# Side-chain changes in a minibinder for a Leptospira DUF7738 protein

The target, a DUF7738 domain-containing protein from Leptospira, presents a chemically mixed site. Aromatic and aliphatic side chains lie among polar and charged ones on its strands and loops, so a binder has to cover nonpolar surface while supplying partners for the polar groups it buries. All structures and binding outcomes here come from prediction, not from measurement.

Target sequence, possibly one domain of the protein: MKSILLSLCIFLLGANLFGKDVAKNKIQFLVEENFISLNDEPLQATLSEEYYVKVLGQYNLKENRPDGLYYTWDQLGIKVKEDPASKQINQISIYLTAGGTSTTKSPFKGKLTIMGKSLSSSASPSAWKNELICQQIFCAFKMDNQTVVTNLTSDQKKFQYVQITLP

Starting binder, 70 residues in four helices: MMVEIYKEFLKEYKKDKDPKDPKDVRIAFAILEANVSNAPSDEEAKEFVEAYLEFVPEENQESAKKYLKQ

Backbone model:
Amino acid sequence: MKSILLSLCIFLLGANLFGKDVAKNKIQFLVEENFISLNDEPLQATLSEEYYVKVLGQYNLKENRPDGLYYTWDQLGIKVKEDPASKQINQISIYLTAGGTSTTKSPFKGKLTIMGKSLSSSASPSAWKNELICQQIFCAFKMDNQTVVTNLTSDQKKFQYVQITLP
Amino acid sequence: MMVEIYKEFLKEYKKDKDPKDPKDVRIAFAILEANVSNAPSDEEAKEFVEAYLEFVPEENQESAKKYLKQ
């Protein structure tokens, strides 16, 4: 009797922890020439998916694909890729416009700063023409020590997603 | 459809860039990685990789070949 009640309490506490929501507008990415951070913590390709679960909450989709393991936070507009050799996260995708080639249900609603400028779902690619090198929808940010690329929407009026390759 | 646009990107990119120069291929490779990561299927991801492999000389293909299915 007593151990059954104790087991139920532990189970309910565990369920509450696994379902905890992360405040969508509290997530901040900063990308500078020599520094990348998530919520003021440096990002490097030495972090595992467990770190991202700690910061972002539980992912809702895990996909085993030929090039690696993908973890998606549909409500945050974030997907990360685990490298199959190192087992560490080496790519982050941040989705800014729903639909098209975006694979999350919601766009990212936190703060993304690249090269000192705020990049949001409402950002116009024309306002970023000096920071980008583009051919049609395929663009890269003009950074020497960071690898940050973006696809535009098909009409080229919005950013579809930004992808960061971690150093 | 996206793969055909990427092939056009590579064709235009080659006019101003040297596929043998590591600095010149870094961006084409990053765009490949992004489109593989966001491809709707494994087959479309493979098509992007094959387009990139046609762009770079054989000695520079090893980094992309690891994305191909066995």

Each mutant is made from, and compared with, the best design so far, called the parent sequence.

## I31Q, E33I, A34D and N35Q

This mutant is a far poorer predicted binder and is set aside. All four changes lie in helix 2. Q31 still lies against target F138 and V149, but brings an amide to a nonpolar patch. I33 cannot keep the hydrogen bond to target Q91, and Q35 loses the one to target N151, which now bonds to binder D34. The pose shifts, and binder V36 and S37 lose hydrogen bonds. No single change can be blamed.

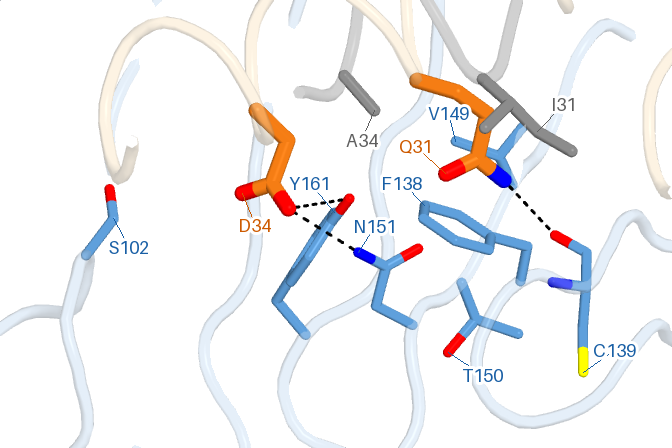
I31Q and A34D near target F138, V149, N151 and Y161, with old side chains gray, new ones orange and target residues blue. Throughout, dashed lines are the polar contacts of just the one model drawn; the description keeps to bonds found in a majority of the models.

## M2S and I5E

Together these helix 1 changes are predicted to be severely damaging. M2 covers target T101, I137 and F138, whereas the short serine makes no lasting contact. E5 still meets target F138, but a carboxylate suits an aromatic face less well than isoleucine does. Lost nonpolar cover is the likely cost.

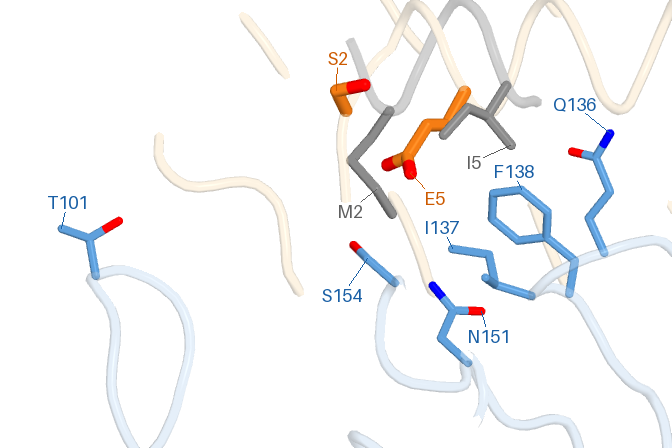
M2S and I5E near target T101, I137 and F138.

## R26E

The mutant is a poorer predicted binder. From helix 2, R26 hydrogen-bonds to target T147 and the backbone of target M143 and Q146. Glutamate keeps only the T147 bond, probably because it is shorter and cannot donate to backbone carbonyls. Its charge may also be unwelcome near target D144.

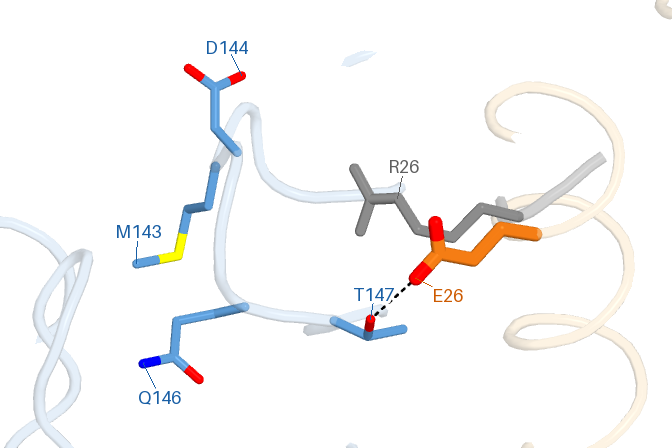
R26E beside target M143, D144, Q146 and T147.

## D42V

This helix 3 change is predicted to be tolerated. Valine rests on target P66 as aspartate does, suggesting that the contact needs no charge. With nothing gained, the parent sequence stays.

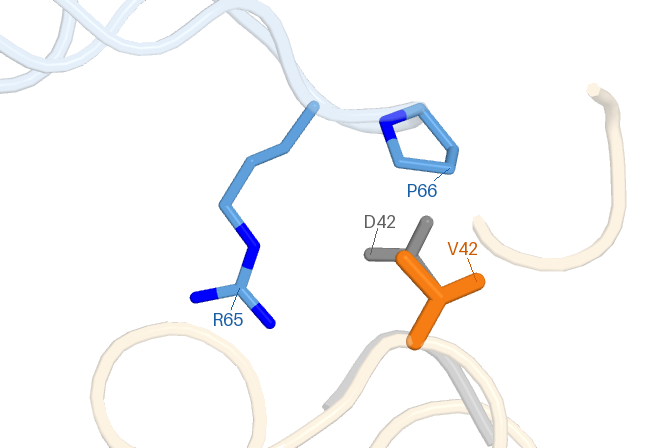
D42V beside target R65 and P66.

## Y6R and I27L

A much poorer predicted binder results. In helix 1, the Y6 ring lies against target F138, which arginine only grazes. In helix 2, I27 fits against target A140, and the differently branched leucine hardly reaches it. Either loosened contact could be responsible.

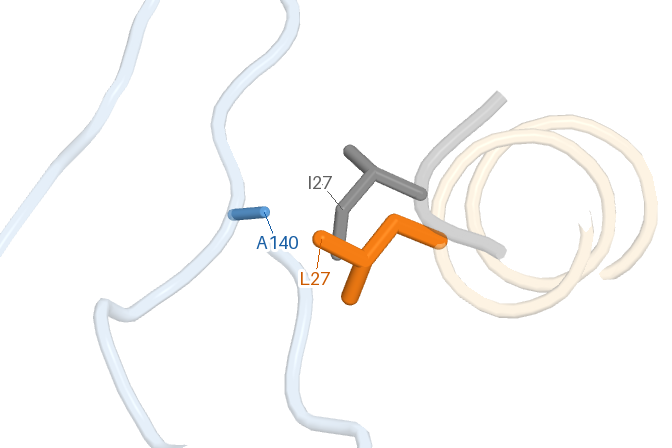
I27L beside target A140.

## E12S, R26Y, A30L and S37T

This combination is predicted to be highly damaging. S12 falls short of target Q135, and Y26 gives up the arginine's hydrogen bonds. L30 adds bulk against target T147 and V149, while binder I27 and I31 lose packing. T37, at the end of helix 2, keeps the serine's bonds to target R65 and Q91 but loses those to Y70 and K79. The effects cannot be separated.

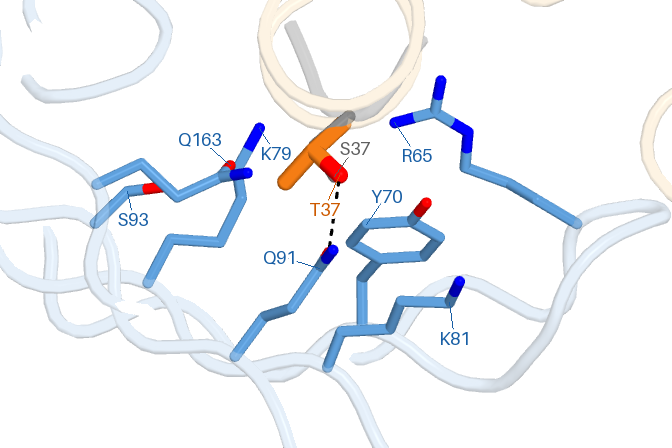
S37T among target R65, Y70, K79 and Q91.

## V25L

The mutant is a better predicted binder and becomes the parent sequence. Neither side chain at this helix 2 position makes steady contact with the target, so the contacts offer no explanation. Leucine favors helices more than valine does and may steady the binder's fold.

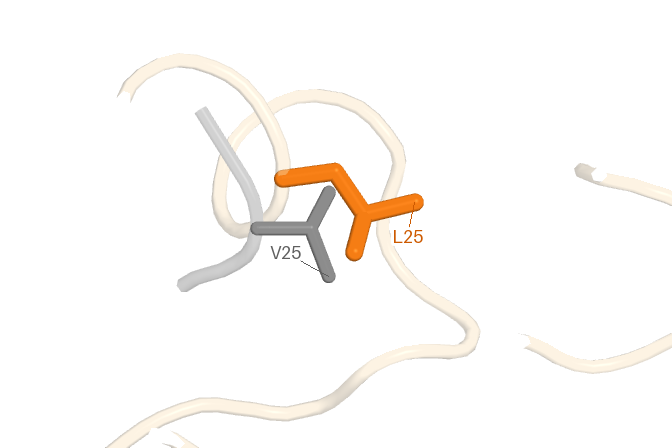
V25L, with no target residue close enough to draw.

## E33T

Predicted binding is essentially unchanged. In the current parent sequence, E33 only brushes target Q91, Q163 and T165. Threonine gains a hydrogen bond to Q163, while binder S37 loses its backbone bond to target K79. The change is not kept.

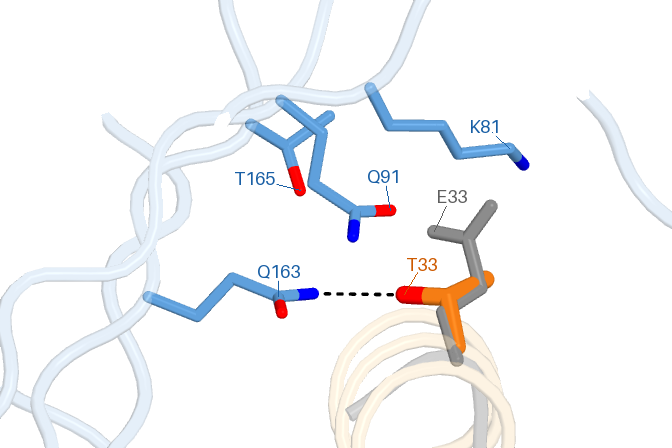
E33T near target K81, Q91, Q163 and T165.

## E33K

The charge reversal is predicted to be tolerated. Lysine skims the same target residues as glutamate, so position 33 appears to ask little of its side chain. The parent sequence retains E33.

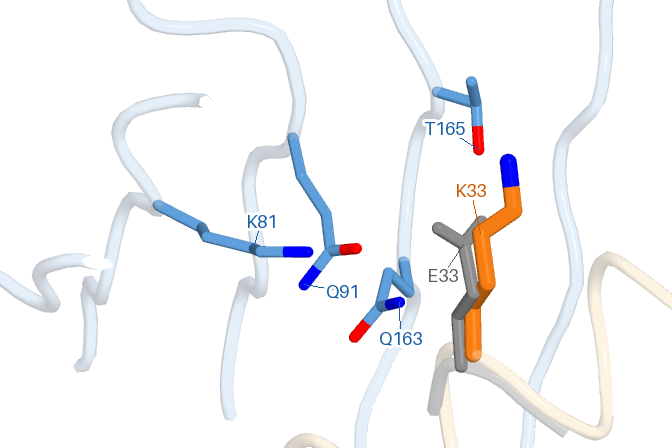
E33K near target K81, Q91, Q163 and T165.

## D16S, K17F, F29Y and E59Y

These changes are predicted to be advantageous, and all are carried forward. They sit in helix 1, the following loop, helix 2 and a later loop, and none steadily touches the target before or after. Elsewhere, binder K23 gains a salt bridge with target D144, and binder Y67 trades its hydrogen bond to target K81 for one to D67 and packing on P66. The benefit seems indirect and cannot be assigned to one change.

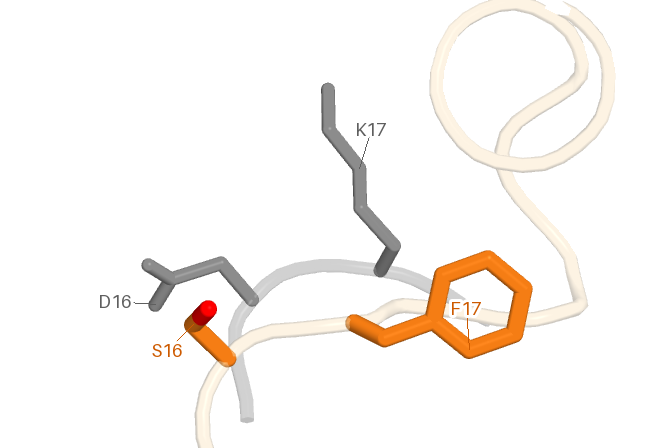
D16S and K17F, with no target residue close enough to draw.

## I5E, F9M, E12Q and R26E

The mutant is a far poorer predicted binder. E5 again sets a charge against target F138. M9 keeps the contacts of F9 with target Q135 and F138 but lacks its flat ring, and Q12 scarcely meets Q135. E26 loses the bonds to the target backbone, and the salt bridge from binder K23 disappears. R26E, unfavorable alone, probably explains part of the drop.

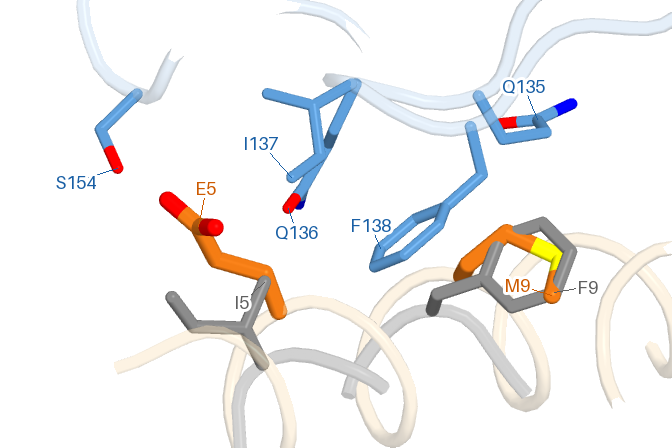
I5E and F9M near target Q135, Q136, I137 and F138.

## A30G

Removing this helix 2 methyl group is predicted to be tolerated. Alanine packs against target V149, which glycine barely reaches, so that contact seems to contribute little. A30 stays in the parent sequence.

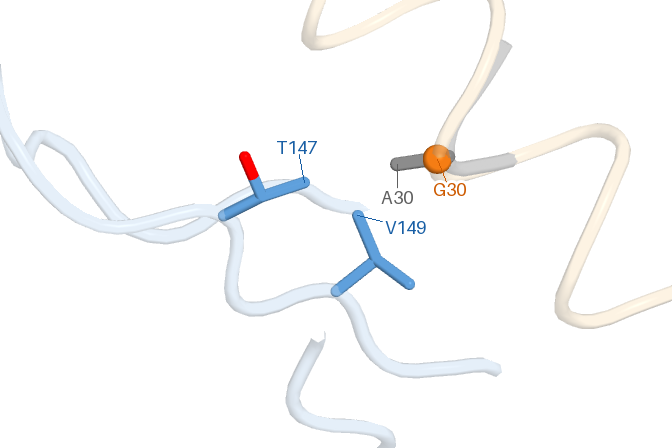
A30G beside target T147 and V149.

## A30L and D42Y

The pair is predicted to be strongly damaging. Y42 still rests on target P66, but L30 loses the alanine's contact with target V149. Binder K23 and R26 also lose bonds to target D144, and R26 its bond to T147. Leucine may be too bulky to let helix 2 settle, which would fit the earlier A30L mutant, though neither isolates it.

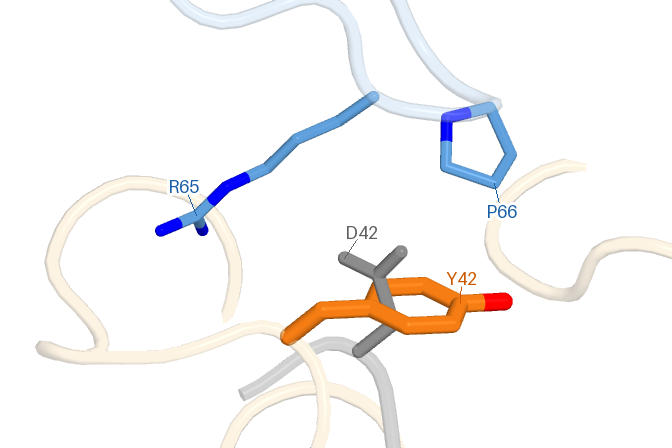
D42Y beside target R65 and P66.

## E12Q

On its own, this helix 1 change gives a poorer predicted binder. Glutamine keeps the packing against target Q135 and even adds a hydrogen bond to it. The contacts do not explain the loss, although the glutamate's charge may matter.

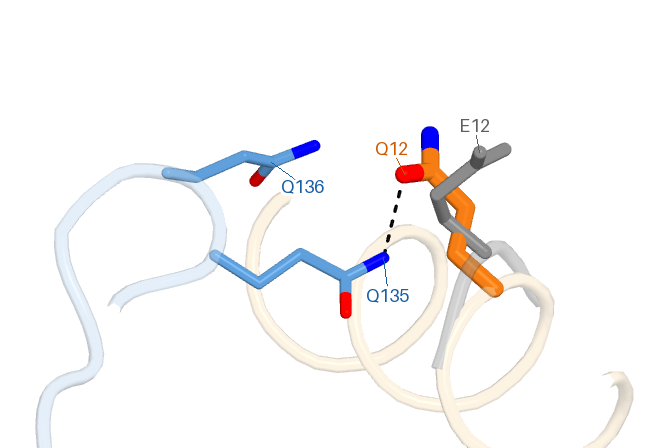
E12Q beside target Q135 and Q136.

## E12Q, N38V, Y67N and Q70R

This mutant is a far poorer predicted binder, and its placement is too uncertain for contacts to be read. In the parent sequence, N38 hydrogen-bonds to target Y95, which a valine side chain cannot do. Y67, in helix 4, bonds to target R65 and D67 and covers P66 with a ring that asparagine lacks. Terminal Q70 also touches P66. Any of these changes may add to the cost of E12Q.

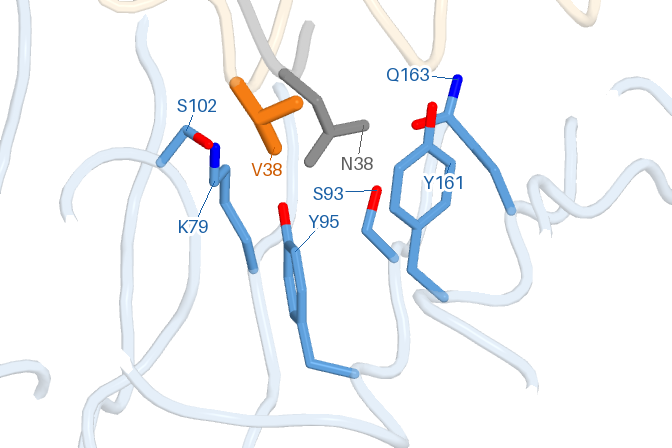
N38V, laid onto the earlier design's pose, near target Y95, S102 and Y161.

## A28S and E62G

The result is a better predicted binder, and both changes are kept. Neither position 28 in helix 2 nor position 62 in a loop holds a target contact, before or after. However, binder S63 now packs against target D67 and hydrogen-bonds to its backbone. Glycine may free the start of helix 4 to approach, but its effect is not separated from that of A28S.

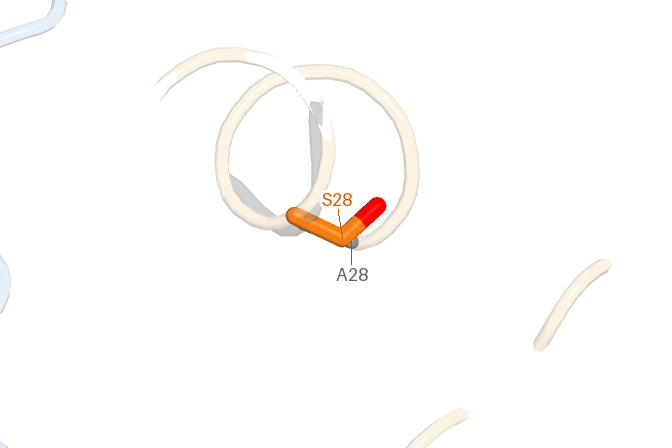
A28S, with no target residue close enough to draw.

## The resulting design

The best design carries D16S, K17F, V25L, A28S, F29Y, E59Y and E62G. It is a far better predicted binder than the start, with a confidently modelled interface, although none of these positions steadily touches the target.

Final sequence: MMVEIYKEFLKEYKKSFDPKDPKDLRISYAILEANVSNAPSDEEAKEFVEAYLEFVPEYNQGSAKKYLKQ

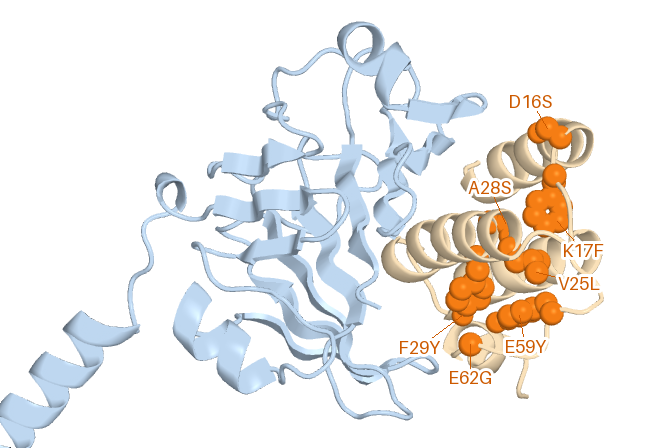
The final complex, with the target pale blue, the binder pale orange and side chains that differ from the start as orange spheres.

## What the target wants

The predictions favor nonpolar and aromatic cover around target F138, A140 and V149, supplied by binder M2, I5, Y6, F9, I27 and I31. Around target D144 and T147, they favor the long, positive donors K23 and R26. Binder N35, S37 and N38 provide compact hydrogen-bonding groups for target N151, Y70, Q91 and Y95, while S63 and Y67 engage the target loop at P66 and D67. Much of this evidence comes from combined changes, and the preferences for arginine over glutamate at binder position 26 and glutamate over glutamine at 12 are the best isolated.

Binder position 33 accepts threonine or lysine, 42 accepts valine, and 30 appears to suit a small residue. The predictions argue against charged or polar replacements facing target F138, an acid at binder position 26 and probably bulk at 30. They favor keeping the contact side chains and varying the positions that support them.